A methionine on one of the helices of this target, a DUF2161 domain-containing phosphodiesterase, was the landmark of the binding site. Around it lay a patch of leucines bordered by arginines and an aspartate.

Target sequence: MTETSLYKPVKRFLEGLGYLVKGEIGHCDVVGLREGEPPVVVVCELKMQFNMDLLLQAVDRASACDEVWLAARMSKRGKGREHDARFRNLCRRLGFGLLGVTGAGGVELLLSPAALAPRRDPRKRSRLIEEHRRRRGDPAEGGMTRQPIMTAYRQEALSCAAMLVDGPKRPRDLRPANPNAQKILHRNVYGWFVSPERGIYDITDAGRAALLRWPVEAPAP

Starting 63-residue minibinder: DDDGRPFTADELERLIPVLAERAEEYAVRDDETGGPRFDTDADRRYYIHYQRVAAYVEEMLAS

In silico complex, binder last:
Amino acid sequence: MTETSLYKPVKRFLEGLGYLVKGEIGHCDVVGLREGEPPVVVVCELKMQFNMDLLLQAVDRASACDEVWLAARMSKRGKGREHDARFRNLCRRLGFGLLGVTGAGGVELLLSPAALAPRRDPRKRSRLIEEHRRRRGDPAEGGMTRQPIMTAYRQEALSCAAMLVDGPKRPRDLRPANPNAQKILHRNVYGWFVSPERGIYDITDAGRAALLRWPVEAPAP
Amino acid sequence: DDDGRPFTADELERLIPVLAERAEEYAVRDDETGGPRFDTDADRRYYIHYQRVAAYVEEMLAS
Repeated sequence: MTETSLYKPVKRFLEGLGYLVKGEIGHCDVVGLREGEPPVVVVCELKMQFNMDLLLQAVDRASACDEVWLAARMSKRGKGREHDARFRNLCRRLGFGLLGVTGAGGVELLLSPAALAPRRDPRKRSRLIEEHRRRRGDPAEGGMTRQPIMTAYRQEALSCAAMLVDGPKRPRDLRPANPNAQKILHRNVYGWFVSPERGIYDITDAGRAALLRWPVEAPAP
Repeated sequence: DDDGRPFTADELERLIPVLAERAEEYAVRDDETGGPRFDTDADRRYYIHYQRVAAYVEEMLAS
């Protein structure tokens, strides 16, 4: 297995979040771009295992993008760093997401990225976005057609967060406004939700911060 | 317990100066006091953030 075997599963995961994904952009292994005002750019670094080099690369990338993810192959014996609370807590404090690629080619979400890191280097961010836009297709994997860049997942997740500001609710209570609510709450990609008891969801401090960062317009009746 | 630690001491020692260097990218040194100054409040918050992470890594190294 090589690091290239990690690319397809990670690309598919990030595409599920609404990004147009390309490999090998601006010295980054994986770059996801969602067009908009402002555009959102994410980086995922790949290694065969969770190690210090992966972590150091992620620290270097953090100023150039809006979210940083680390991805590596899941350890076969459950003894890798992805299972250690101190490693995961360090990644959480740094605001990094963690993805474990399984032997079947799936992706396990080990840790959601934090949306709390406020400053980016605007020149580095702009250059990364421009390079992503210039790259024709995705030659690292080939064959991926351009898909509509959808902001829908994040907007739906923000809508769910906004509905929880007043107190905890069931997915059923959110469904009339957001048909995908149960999936969004369960996946909890951004760490905006918590389940204090079975079938009940509430907003976290990260979710409240996200609403301040990304204001949600009041829906029309 | 040292036996369950995910990082070696050498790895933690490598990480601390990288986090410190990262924090310093947000600060301008005051020639008179030698202390950090910040062009923006966001720069100050990032400086503090990386200092806190470095402190956490230092605690892991000391334990």

The binder's first helix lay against target M52, L56 and V59, and its second against L90, R93 and L94. All structures and binding changes here were computed, and none was observed experimentally. Each round mutated the parent, meaning the best design up to that point.

## Round 1: positions 11, 26 and 56

The binder took E to M at position 11, Y to W at position 26 and Y to W at position 56, and the modelled interaction got weaker. In the parent, E11 formed a salt bridge with target R81, Y26 grazed R119, and Y56 hydrogen-bonded to N89 while resting on L90 and R93. The mutant could not be placed reliably, so lost polar contacts and added bulk both remained possible causes.

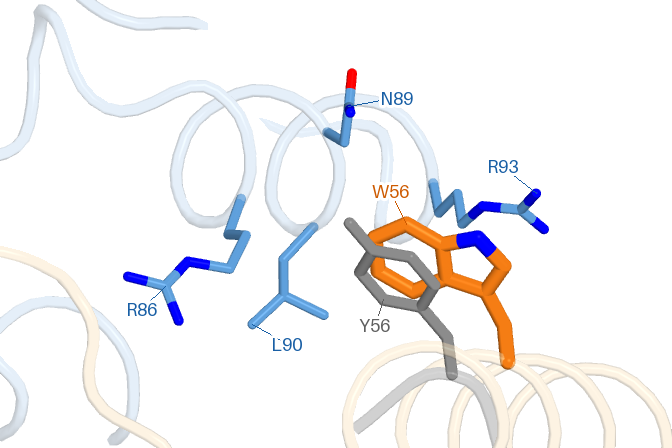
Y to W at position 56 near target R86, N89, L90 and R93, with the old side chain gray, the new one orange and target residues blue. In every panel, a dashed line is a polar contact in that particular model; the description keeps to bonds found in a majority of the models.

## Round 2: positions 1, 6, 15 and 22

D to E at position 1, P to A at position 6, L to K at position 15 and R to N at position 22 together came out far behind in the prediction. Binder L15 had packed on target M52, and R22 had hydrogen-bonded to the backbone of V59, while D1 and P6 made little or no contact. No dependable pose emerged. A charge facing a hydrophobic patch and a shorter reach at 22 were plausible culprits, though neither was tested alone.

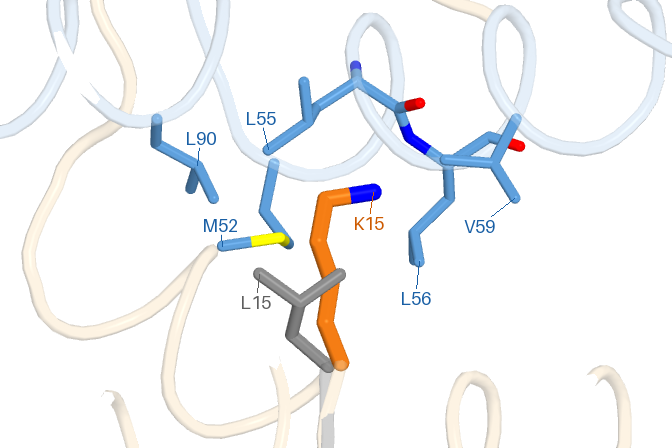
L to K at position 15, overlaid on the earlier pose, with target M52, L55, L56, V59 and L90.

## Round 3: position 11

On its own, E to V at position 11 was predicted to destabilize the complex greatly. The glutamate had rested on target M52 and paired with R81, whereas the valine mutant's placement was uncertain. Valine is short, nonpolar and a poor helix former, so it may have suited neither this helix nor its charged surroundings.

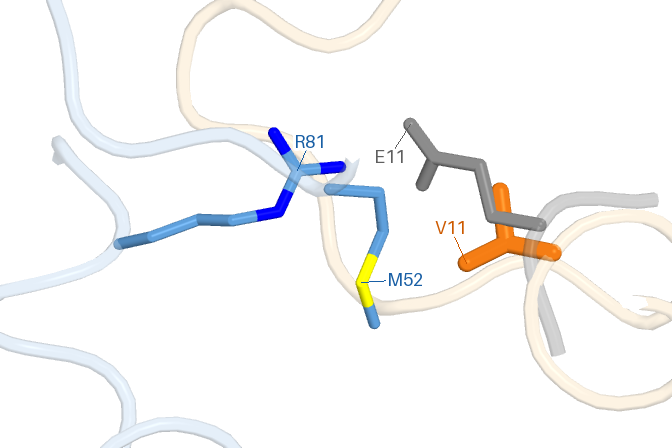
E to V at position 11 beside target M52 and R81.

## Round 4: position 46

Y to N at position 46 left the modelled interaction essentially unchanged. The tyrosine had lain along the target loop from A117 to R119, hydrogen-bonding to its backbone. Asparagine gave up A117 but still touched P118 and bonded to the R119 backbone, suggesting that the ring was dispensable. The parent stayed.

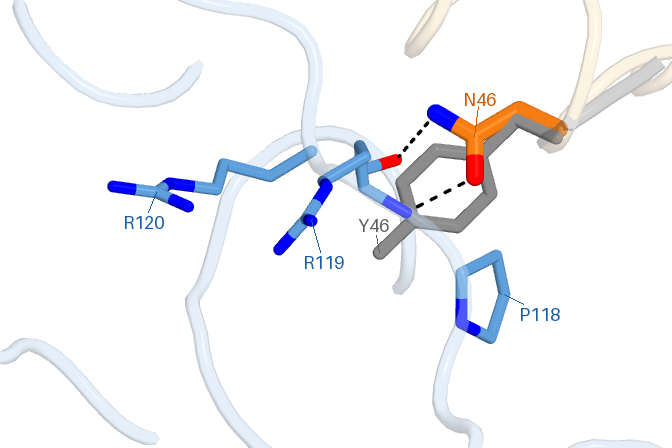
Y to N at position 46, with the old binder overlaid on the new pose, near target P118, R119 and R120.

## Round 5: positions 12, 39 and 49

With L to W at position 12, D to A at position 39 and H to F at position 49, the modelled interface improved greatly, and this design became the parent. Binder L12 had made no lasting contact, but W12 reached target M52, R86 and L90. F49 traded the histidine's hydrogen bond to the R93 backbone for packing on L94. Position 39 stayed out of contact.

The aromatic rings probably helped by covering hydrophobic surface, although their shares could not be separated. The gain came even though binder E11 lost its salt bridge and binder R5 moved near the like charge of target R81.

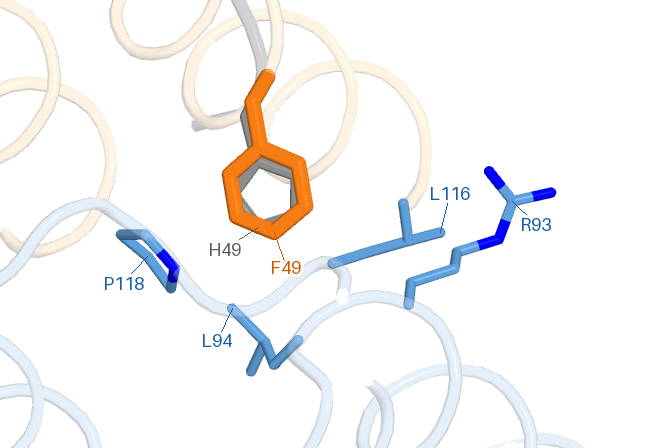
H to F at position 49 among target R93, L94, L116 and P118.

## Round 6: positions 12, 46 and 49

Next came W to L at position 12, Y to H at position 46 and F to H at position 49, and the modelled interface deteriorated sharply. The pose shifted, and neither L12 nor H46 held on to the target. H49 left target L94, touching L116 and bonding to the R93 backbone again. Binder E11 recovered its salt bridge with R81, but that did not compensate. This supported the value of the aromatic pair, though the change at 46 may also have cost something.

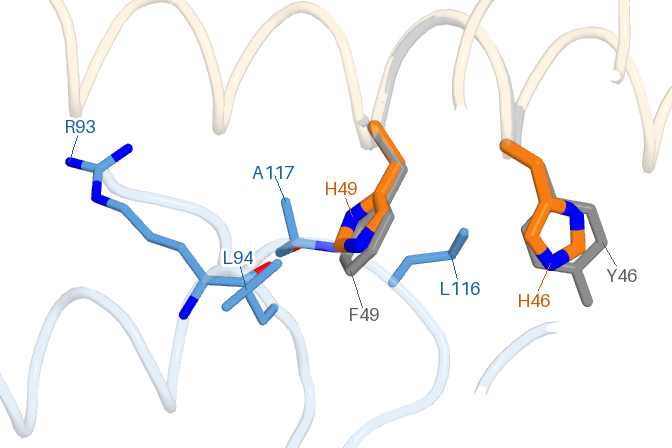
F to H at position 49 and Y to H at position 46, with the old binder overlaid on the new pose, near target R93, L94, L116 and A117.

## Round 7: positions 11, 20 and 46

E to Q at position 11, A to L at position 20 and Y to D at position 46 came out level with the parent in the prediction and were not kept. Q11 only brushed target M52, as the glutamate now did, and position 20 made no steady contact either way. D46 preserved the packing on P118 and R119 and added a hydrogen bond to the R119 backbone. Again, a small polar residue seemed sufficient there.

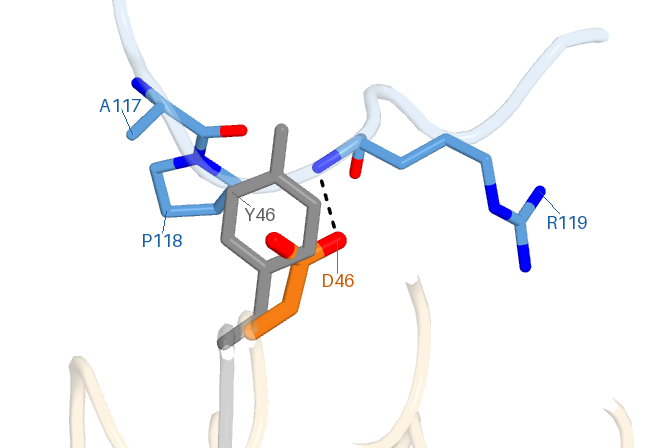
Y to D at position 46 alongside target A117, P118 and R119.

## Round 8: position 14

The modelled interaction got much weaker with R to K at position 14. The arginine had formed a salt bridge with target D53 and packed on L56, while lysine lost the bridge and only skimmed L56. Positive charge alone was evidently not enough. Arginine's longer reach and flat guanidinium group, well shaped for pairing with a carboxylate, probably made the difference.

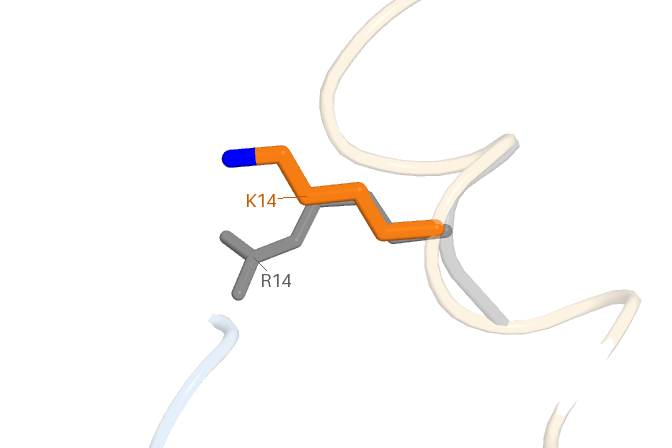
R to K at position 14, with the old binder overlaid on the new pose and no target residue close enough to draw.

## Round 9: position 53

V to M at position 53 made no real difference to the predicted stability, so valine stayed. Methionine retained the contact with target L94 and extended to R93, and the binder's N-terminal loop picked up contacts with S75 and R81. The extra contacts brought no net benefit, perhaps because they lay at the rim of the patch.

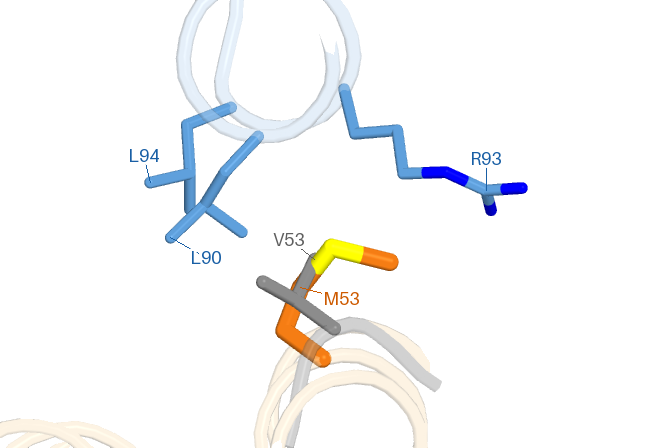
V to M at position 53 facing target L90, R93 and L94.

## Round 10: position 15

L to I at position 15 came out ahead in the prediction and was carried forward. Leucine had packed on target M52, L55 and L56. Isoleucine kept L55 and L56 but exchanged M52 for L90, which binder V57 now touched as well. Since these side chains are equal in size and both hydrophobic, the gain likely came from shape, with the branch nearer the backbone fitting better among the target's leucines.

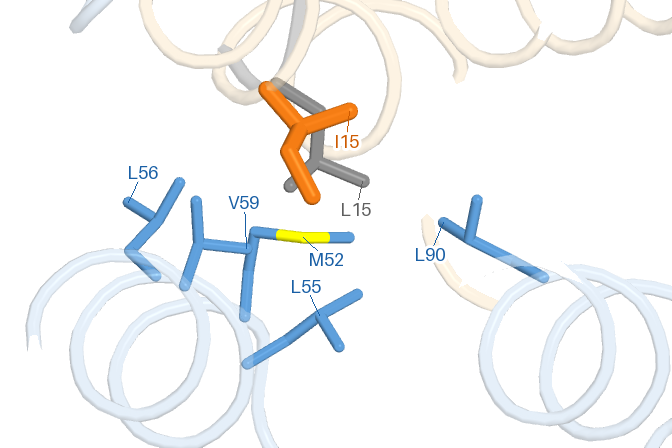
L to I at position 15, with the old binder overlaid on the new pose, among target M52, L55, L56, V59 and L90.

## Round 11: position 63

After S to Q at position 63, the modelled interface was about as good as before. Neither side chain at the binder's C-terminus engaged the target steadily, and the parent was retained.

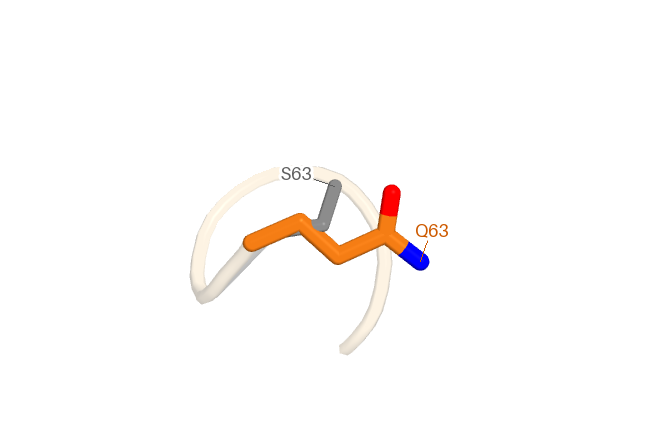
S to Q at position 63, with the old binder overlaid on the new pose and no target residue near enough to show.

## Round 12: position 56

Y to F at position 56 was predicted to leave the complex about equally stable. By this stage the tyrosine packed on target L90 and R93 without its original hydrogen bond to N89. Phenylalanine held that packing and also touched N89, so the hydroxyl appeared to add little. Tyrosine remained.

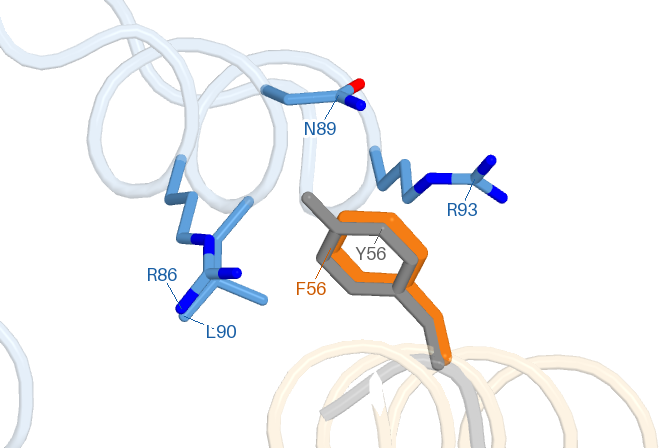
Y to F at position 56 against target R86, N89, L90 and R93.

## Round 13: positions 11, 35, 46 and 63

The modelled interaction got stronger with E to Q at position 11, G to E at position 35, Y to N at position 46 and S to Q at position 63, and all four entered the parent. Q11 lightly touched target M52 and R81. N46 gave up the tyrosine's contact with R119 but stayed on P118 and bonded to its backbone. Positions 35 and 63 remained off the interface.

Elsewhere, binder R14 and I15 settled onto M52, F7 replaced I15 on L55, and R5 no longer crowded the charge of R81. These adjustments may have helped, but no single mutation could be credited, especially as the same changes at 46 and 63 had each been neutral alone.

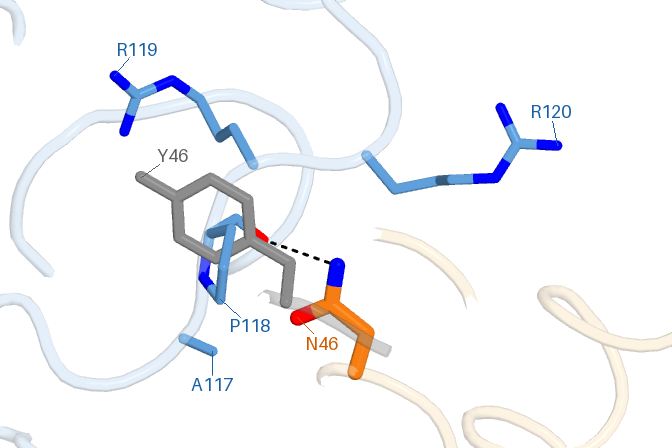
Y to N at position 46 next to the target loop of A117, P118, R119 and R120.

## Round 14: positions 12, 49 and 57

Combining W to L at position 12, F to H at position 49 and V to A at position 57 was predicted to destabilize the complex severely. In the parent, W12 covered target M52, R86, F87 and L90, F49 covered L94, L116 and A117, and V57 touched L90. The mutant had no trustworthy pose. As in round 6, removing both aromatic residues accompanied a large loss, probably through poorer hydrophobic packing, to which the smaller alanine may have contributed.

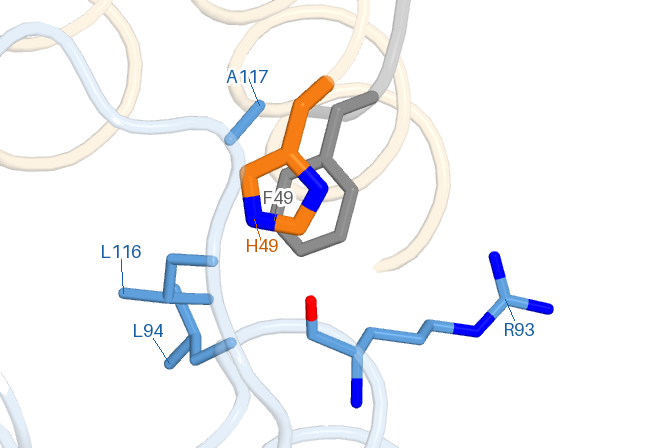
F to H at position 49 near target R93, L94, L116 and A117.

## Round 15: position 5

With R to L at position 5, the modelled interface deteriorated, and the mutation was dropped. Both residues made the same hydrogen bond from the binder's backbone to target R81, so the contacts did not explain the loss.

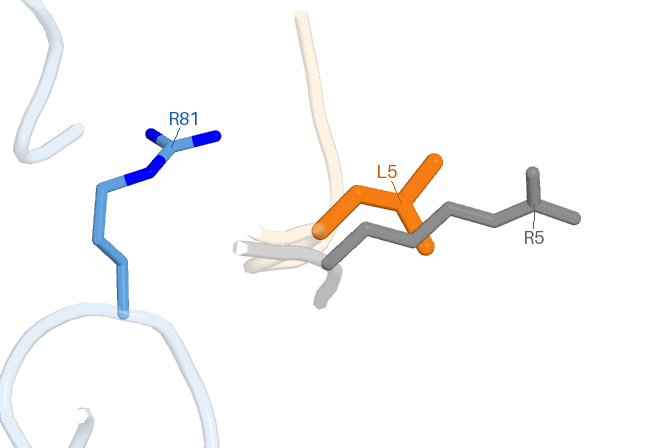
R to L at position 5 beside target R81.

## What the predictions favored

The best design came from round 13 and included the mutations from rounds 5 and 10. It came out far ahead of the start in the prediction, with a confidently modelled interface.

Final sequence: DDDGRPFTADQWERIIPVLAERAEEYAVRDDETGEPRFATDADRRNYIFYQRVAAYVEEMLAQ

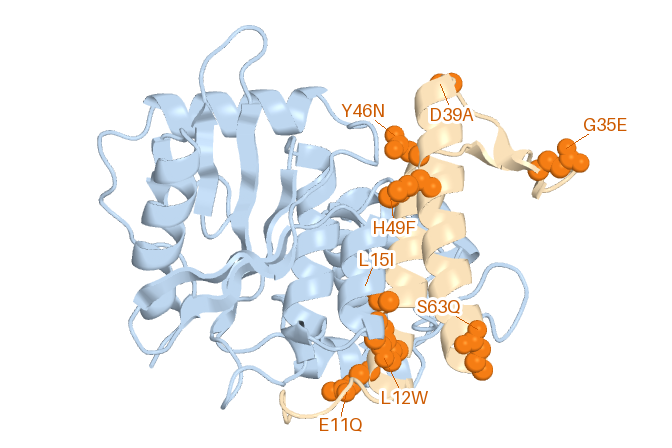
The final complex, with the target pale blue, the binder pale orange and side chains that differ from the start as orange spheres.

The predictions favored broad hydrophobic coverage: tryptophan at binder position 12 over target M52, F87 and L90, phenylalanine at 49 over L94 and L116, and isoleucine at 15 among M52, L56 and L90. The two aromatic residues were only ever tested together. Binder F7, V18 and V57 filled out this surface. The clearest polar preference was arginine at 14, paired with target D53, while binder R22 held the V59 backbone and the N-terminal loop lay along R81.

Other positions were more forgiving in the model. Position 46 accepted tyrosine, asparagine or aspartate, 53 valine or methionine, and 56 tyrosine or phenylalanine. Position 11 did well with glutamate or glutamine and did not need its salt bridge. The predictions argued against valine at 11, lysine at 14, leucine at 5, and giving up the aromatic pair at 12 and 49.